A binder for this N-acetyltransferase from Jiangella faces a mixed chemical problem. The site is built from loops, strands and stretches of helix, with aromatic rings and small hydrophobic side chains lying among charges and backbone polar groups. Covering the greasy parts sheds water, but any polar group buried along the way needs a new partner.

The target sequence is: MLATTGGYEVDDDQSRLDIDVIADFLSTAYWSAHRPRETIERAIARSMGVGLYGADGAQVGFARVVTDATTFAYLADVFVVPEHRGHGLARVLVRAVLQHPELAGVERWMLATADAHGVYEPLGFAAIDDPDRFMIRGATREAIS

The starting minibinder, 94 residues long, is: SKRKKEQLELVLMIIETVKKLLEAGGTQKLKELHDKLAALAEKGGTLYQYAEQANKIFLEAKKNYDKYTPEMKKYAEKAMKLKVYLVLQFPADN

Modelled complex:
Amino acid sequence: MLATTGGYEVDDDQSRLDIDVIADFLSTAYWSAHRPRETIERAIARSMGVGLYGADGAQVGFARVVTDATTFAYLADVFVVPEHRGHGLARVLVRAVLQHPELAGVERWMLATADAHGVYEPLGFAAIDDPDRFMIRGATREAIS
Amino acid sequence: SKRKKEQLELVLMIIETVKKLLEAGGTQKLKELHDKLAALAEKGGTLYQYAEQANKIFLEAKKNYDKYTPEMKKYAEKAMKLKVYLVLQFPADN
């Protein structure tokens, strides 16, 4: 148990993760809709998954951390299901992830968002001032030919 | 910026590919989604707006893919791959 607030729980217990909830959401999200379920399962198995749970114990949110737990962490696939939005729960979830005892030594966190800067900026994230220092390579590059 | 120009060029490739899909045989729903993305490109959208609208096209093409003719499948596959490349090269995965 990482955090509790207002009847919600944040928990990194991997046995609590509801893969159906996670895959159902990610199969329609704009950044992840192309991922088959098997890809989602493999990604979770190679990451630290963190669940957000409602008062009835149902999973209502998720975050995934790609990390060596020491120098770097990439925060991905953060969501709260629509019915539970508007209560600051994404911030609660991400704060609990950032404060995770096993990640206390991580020197640098990164994420990418198109629309959620207001969630992350109060938690200490900032836009990269000079993005030319960062390089990216998308798979399926041949699609643009 | 250079990155913004590359982003728009990719969105325009998606728009053109979906136009060819519609010419080969499309639905009113797909035409509406195409026209919304084209309107965003005309006025200048944000990455979120482009990714969200391109995703609706992706989901529509994926849902109907098995019903498409071989010619339609060709354009649908290209449009879907271009949308995937958009979100991989210009990441927004939260």
């Amino acid at each position: 148990m990482l955090a509790t607030t207002g009847g919600y729980e944040v928990d990194d217990d991997q046995s609590r993760l509801d893969i159906d909830v996670i895959a159902d959401f990610l199969s329609t999200a704009y950044w992840s809709a192309h991922r088959p379920r098997e890809t989602i399962e493999r990604a979770i198995a190679r990451s630290m998954g963190v669940g957000l749970y409602g008062a009835d114990g149902a999973q209502v949110g998720f975050a995934r951390v790609v990390t060596d737990a020491t120098t770097f962490a990439y925060l991905a696939d953060v969501f709260v299901v629509p019915e539970h939005r508007g209560h600051g729960l994404a911030r609660v979830l991400v704060r609990a992830v950032l404060q995770h005892p096993e990640l206390a030594g991580v020197e640098r966190w990164m994420l990418a968002t198109a629309d959620a800067h207001g969630v992350y900026e109060p938690l200490g994230f900032a836009a990269i001032d000079d993005p030319d220092r960062f390089m990216i390579r998308g798979a399926t590059r041949e699609a643009i030919s | 910026s250079k990155r913004k120009k590359e982003q728009l060029e990719l969105v325009l490739m998606i728009i053109e590919t979906v136009k060819k899909l519609l010419e080969a045989g499309g639905t009113q729903k797909l035409k509406e989604l195409h026209d919304k993305l084209a309107a965003l490109a005309e006025k200048g959208g944000t990455l979120y707006q482009y990714a969200e609208q391109a995703n609706k096209i992706f989901l529509e093409a994926k849902k109907n893919y098995d019903k498409y003719t071989p010619e339609m499948k060709k354009y649908a596959e290209k449009a879907m791959k271009l949308k995937v490349y958009l979100v991989l090269q210009f990441p927004a995965d939260n």

All the complexes are computed models, so every outcome is a prediction rather than a measurement. Each design mutates the running best, initially the starting binder, and is compared with it.

## Design 1

With Y48H+D93K, the modelled interface deteriorates sharply. Binder Tyr48, on helix 3, had rested against target Tyr30, Ala114 and Asp115. Asp93, in the binder's C-terminal tail, had hydrogen-bonded to target Tyr74 and paired its backbone with those of Asp77 and Ala112. The variant cannot be placed reliably, and either the smaller ring or the reversed charge could be responsible.

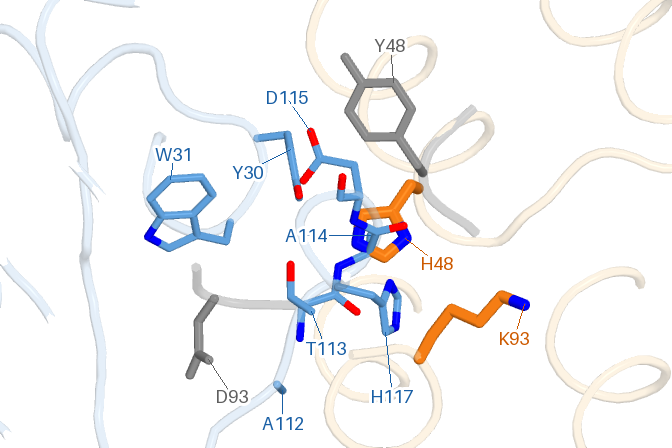
Y48H+D93K, laid onto the earlier pose near target Tyr30, Ala112 and Asp115, with old side chains gray, new ones orange and target residues blue. Each close-up shows one of several predicted models, with close polar atoms joined by dashes; only those that persist from model to model count as bonds in the text.

## Design 2

N55V+F58G is predicted to be very harmful, and no dependable pose emerges. Valine cannot reproduce the hydrogen bond from binder Asn55 to the backbone of target Thr28. Glycine removes the ring that covered target Ala33 and His34, and may also loosen helix 3.

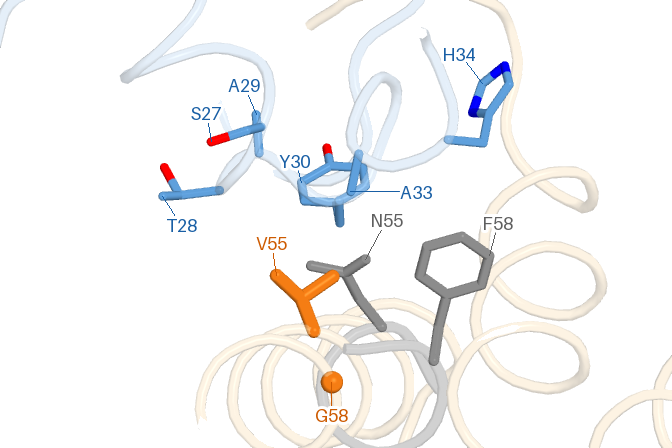
N55V+F58G beside target Thr28, Tyr30, Ala33 and His34.

## Design 3

A51V+N94T makes the modelled interaction much weaker, leaving the binder's placement uncertain. Binder Ala51 had sat against target Tyr30, while the binder's terminal Asn94 had hydrogen-bonded to the target backbone at Leu75, Asp77, Val78 and Ala112. Threonine is probably too short for that network, and valine may crowd the tyrosine.

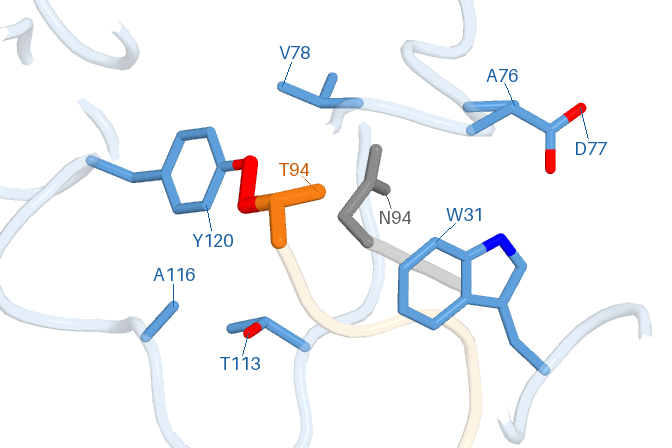
N94T among target Ala76, Asp77, Val78 and Tyr120.

## Design 4

K78I alone is predicted to be very harmful. Binder Lys78, on helix 4, has no persistent partner, and isoleucine only grazes target Ile144. Yet the tail suffers: binder Ala92 leaves target Thr113, and binder Asp93 loses its hydrogen bonds to target Tyr74 and Asp77. The local contacts do not explain this distant effect.

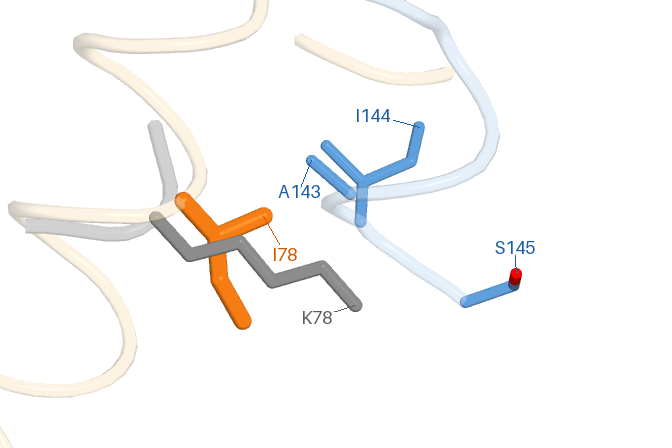
K78I near target Ala143, Ile144 and Ser145.

## Design 5

The modelled interface deteriorates severely with L59G+K83A, and the model finds no convincing arrangement. The mutations remove binder Leu59, which leaned on target Thr28, and binder Lys83, which hydrogen-bonded to the backbone of target Tyr30. Either loss, or a flexible glycine within helix 3, could account for it.

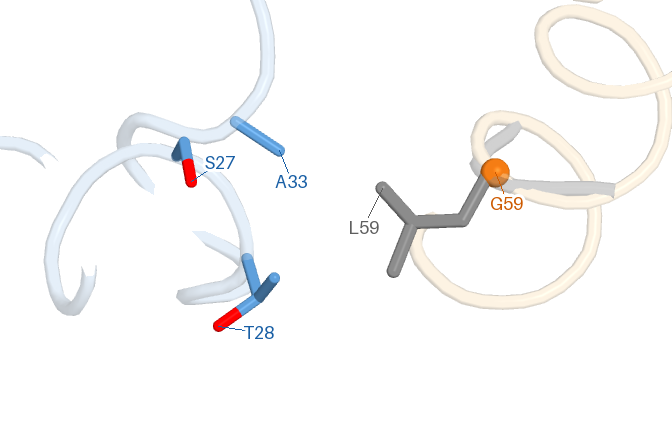
L59G, laid onto the earlier pose, with target Ser27, Thr28 and Ala33.

## Design 6

Y85N leaves the modelled interaction far weaker, with no trustworthy pose. Binder Tyr85, on helix 4, had spread across target Gly138, Thr140, Arg141 and Ile144 and hydrogen-bonded to Arg141. Asparagine is also polar, but presumably lacks the reach and flat surface this patch needs.

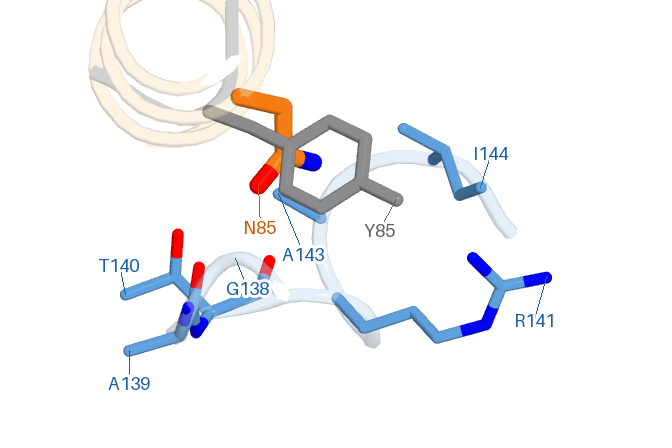
Y85N, laid onto the earlier pose, with target Gly138, Thr140, Arg141 and Ile144.

## Design 7

F58A+L88E is predicted to be harmful. Binder Ala58 no longer reaches target Ala33 and His34, while binder Glu88 trades leucine's packing against target Ala139 for a hydrogen bond to its backbone. In the tail, binder Asn94 loses hold of target Leu75, Ala76 and Asp77. The new bond apparently cannot repay these losses.

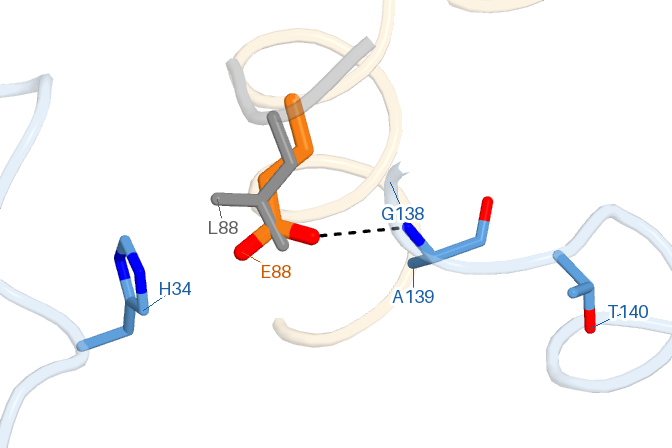
L88E near target His34, Ala139 and Thr140.

## Design 8

With L82I+Q89H, the modelled interface improves. On helix 4, binder Ile82 keeps leucine's contact with target Ile144. Where binder Gln89 hydrogen-bonded to the backbone of target Gly138, histidine lies against that glycine and bonds to the backbone of Ala139. Binder Glu9, on helix 1, also gains a salt bridge to target Arg141. The credit cannot be divided, and both mutations enter the running best.

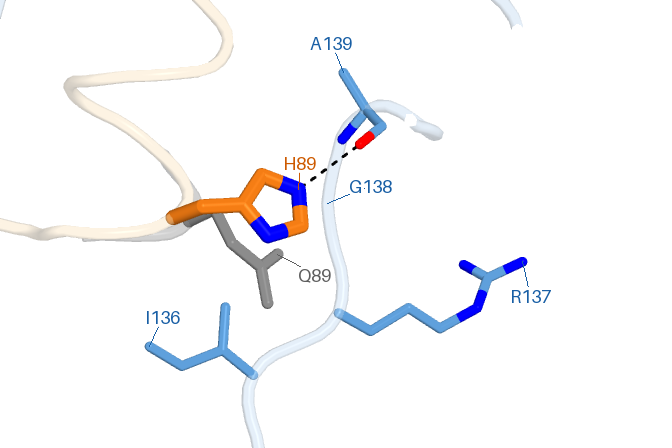
Q89H beside target Ile136, Gly138 and Ala139.

## Design 9

Y48N+K78L makes the modelled interaction much weaker, and the binder has no reliable placement. Asparagine gives up the ring that met target Tyr30, Ala114 and Asp115. Binder Lys78 had only brushed target Ile144 and Ser145, but a hydrophobic replacement there was costly in design 4, so both mutations are suspects.

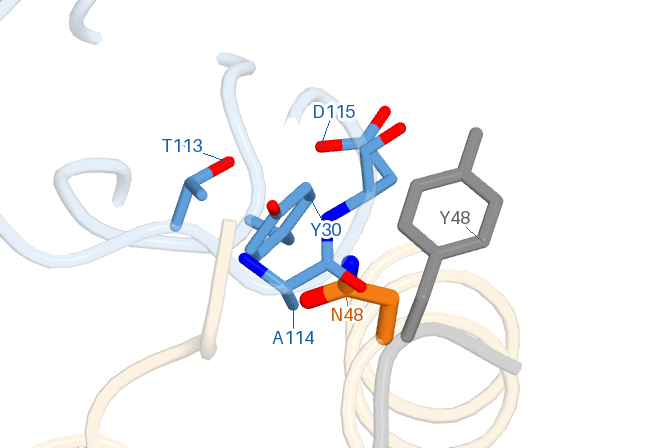
Y48N, laid onto the earlier pose, with target Tyr30, Ala114 and Asp115.

## Design 10

K83F+H89R is predicted to be helpful. Binder Phe83 replaces a hydrogen bond to the backbone of target Tyr30 with a light touch on that residue. Binder Arg89 abandons target Gly138 and Ala139 and just reaches Ile136, while binder Pro91 leaves target Ala112. These sparser contacts do not explain the gain. Both mutations are carried forward.

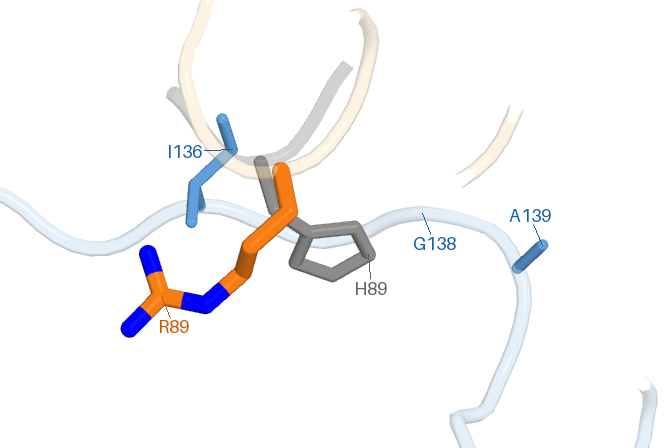
H89R near target Ile136, Gly138 and Ala139.

## Design 11

Under E9Q+R89E, the modelled interface deteriorates greatly. Binder Gln9 loses the salt bridge to target Arg141, although binder Glu89 gains a hydrogen bond to the backbone of target Gly138 and binder Tyr85 one to Arg141. The ion pair may be worth more than those bonds, or the charge reversal at binder position 89 may carry its own cost.

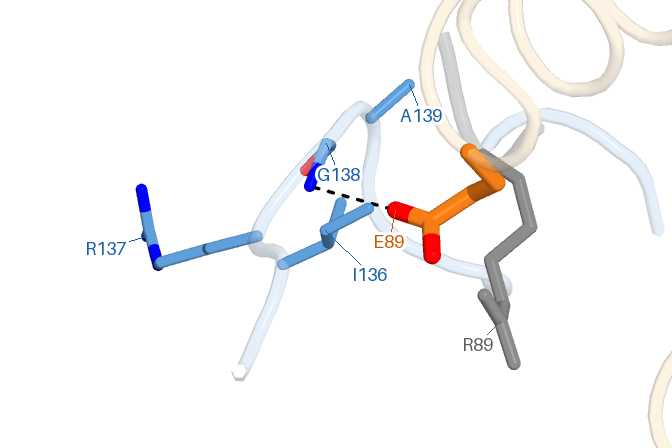
R89E beside target Ile136, Arg137 and Gly138.

## Design 12

L47Y makes the modelled interaction stronger. Binder Leu47, on helix 3, had no lasting contact, whereas tyrosine reaches target Ala114, and binder Glu52 now settles against target Tyr30. The longer aromatic side chain seems to extend the edge of the interface, and it joins the running best.

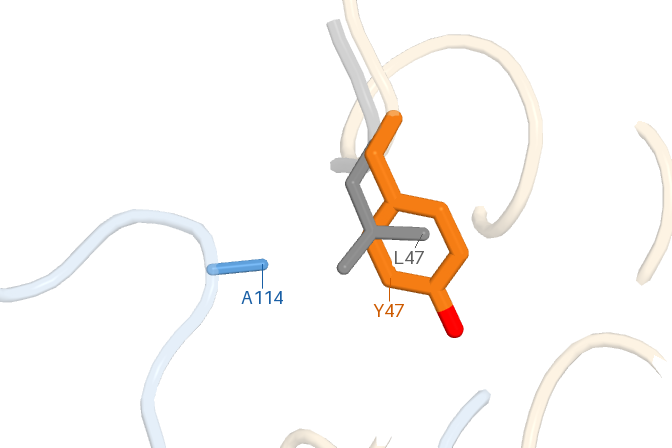
L47Y with target Ala114.

## Design 13

The modelled interaction gets weaker with N55S+V84S. Binder Ser55 still meets target Tyr30 but loses the hydrogen bond to the Thr28 backbone, and binder Ser84 only skims target His34, where valine had packed. Nearby contacts reshuffle, with binder Lys62 losing its bond to the backbone of target Ala33. Serine may be too small at either position.

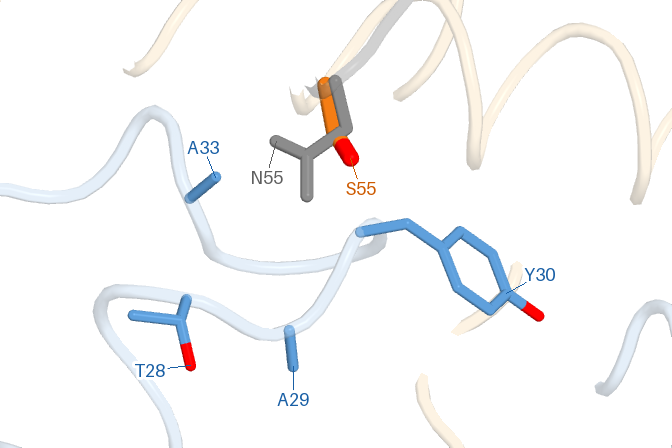
N55S near target Thr28, Tyr30 and Ala33.

## Design 14

E52R+L59V is predicted to be strongly harmful. Binder Arg52 stays against target Tyr30, but the shorter Val59 hardly reaches target Ser27 and Thr28, and binder Phe83 slips off Tyr30. A new hydrogen bond from binder Tyr48 to target Asp115 does not compensate. Poorer packing, valine's low helix propensity and the reversed charge are all plausible causes.

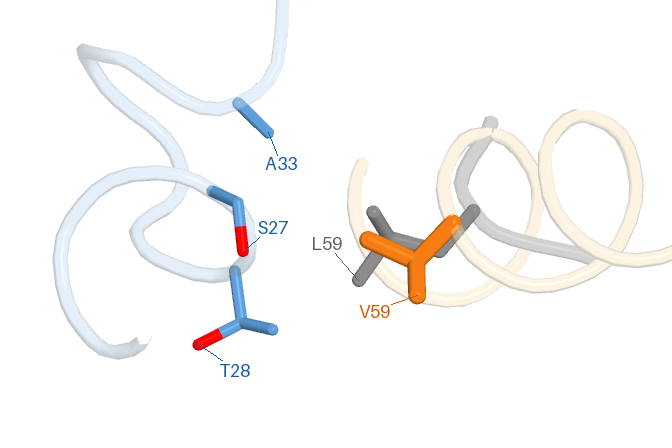
L59V beside target Ser27, Thr28 and Ala33.

## Design 15

H34R+Y48H is predicted to be harmless, though without benefit, so the running best stands. The binder's own position 34, on helix 2, has no stable target contact before or after. Binder His48 gives up target Ala114 but lies against Tyr30 and Asp115 and hydrogen-bonds to both. This tolerance points toward D93K as the main problem in design 1, although the background has since changed.

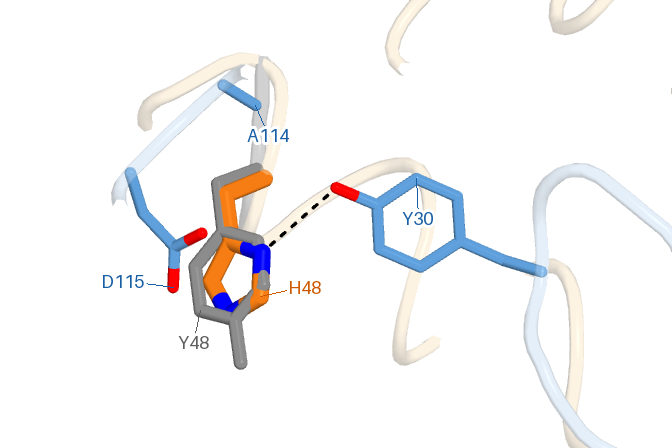
Y48H among target Tyr30, Ala114 and Asp115.

## Design 16

Y48R leaves the modelled interaction about as strong as before and is not kept. Binder Arg48 forms a salt bridge with target Asp115 but gives up Tyr30 and Ala114, and binder Asp93 loses a salt bridge to target Arg35. The new charge pair appears roughly to balance these and other losses.

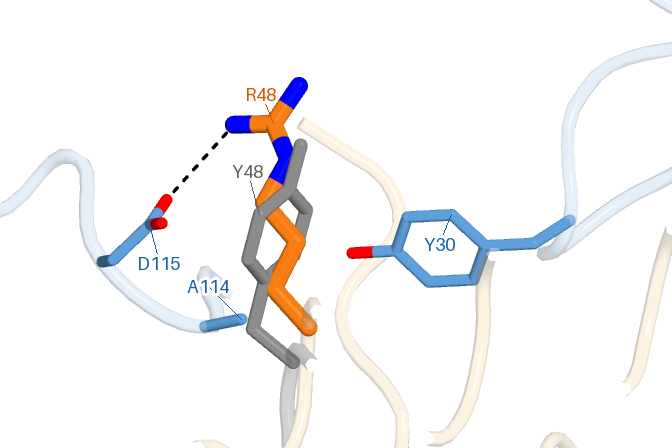
Y48R with target Tyr30, Ala114 and Asp115.

## Design 17

With F58I+L59Y, the modelled interface deteriorates. Binder Phe58 had covered target Ala33 and His34, and binder Leu59 had met target Thr28, but neither replacement holds a contact. Both can offer hydrophobic surface, so shape probably matters at this end of helix 3.

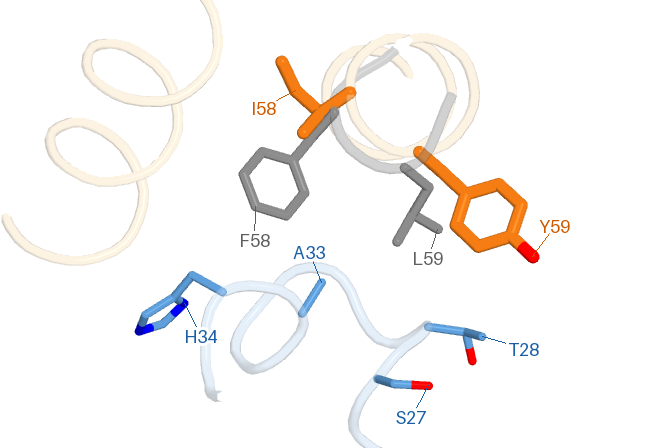
F58I+L59Y near target Thr28, Ala33 and His34.

## Design 18

A51Q makes the modelled interaction far weaker. Binder Gln51 still touches target Tyr30, but binder Glu52 and Phe83 both lose that ring, while binder Val87 picks up target Trp31. The larger side chain likely disrupts a close fit around the tyrosine, which is also consistent with the valine in design 3.

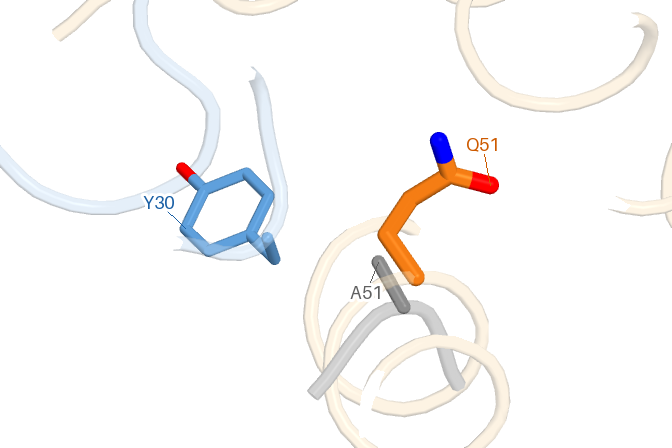
A51Q beside target Tyr30.

## What the target wants

The best of the series is design 12, which carries L47Y+L82I+K83F+Q89R relative to the start. Its interface is confidently modelled, and its predicted interaction is far stronger than the starting binder's.

Its sequence is: SKRKKEQLELVLMIIETVKKLLEAGGTQKLKELHDKLAALAEKGGTYYQYAEQANKIFLEAKKNYDKYTPEMKKYAEKAMKIFVYLVLRFPADN

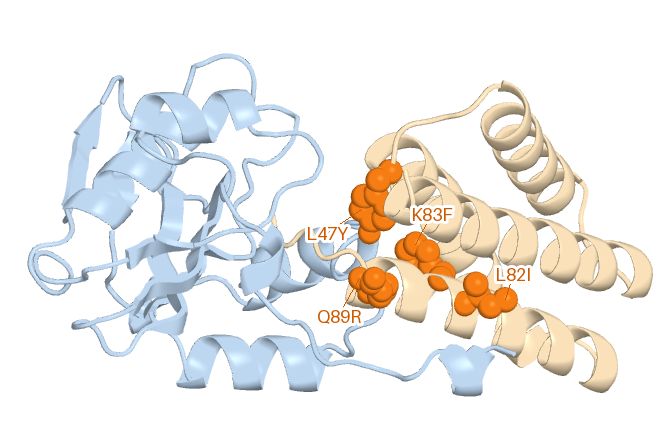
The whole final complex, with the target pale blue, the binder pale orange and the side chains that differ from the start as orange spheres.

The predictions favor a binder that surrounds target Tyr30 and its neighbors with closely fitted side chains. On binder helix 3, that means a small Ala51, an Asn55 amide that reaches the target backbone, and the hydrophobic shapes of Phe58 and Leu59, though the last three were tested only in pairs. Binder Tyr47 adds packing on target Ala114. Binder position 48 accepts tyrosine, histidine or arginine, each of which engages target Asp115.

On helix 4, the models favor a broad aromatic Tyr85 against target Arg141 and Ile144, with hydrophobic binder residues at 82 to 84. Binder Glu6 and Glu9 supply negative charge for target Arg141. In the binder's tail, Asp93 pairs with target Arg35 and Tyr74 while Asn94 satisfies the target backbone, so both look worth preserving.

The predictions argue against bulk at binder position 51, a small residue at 85 and isoleucine in place of Lys78. Less directly, they discourage glycine in helix 3 and removing the charge of Glu9. An added hydrogen bond is no assurance of a better design when packing or a salt bridge is lost with it.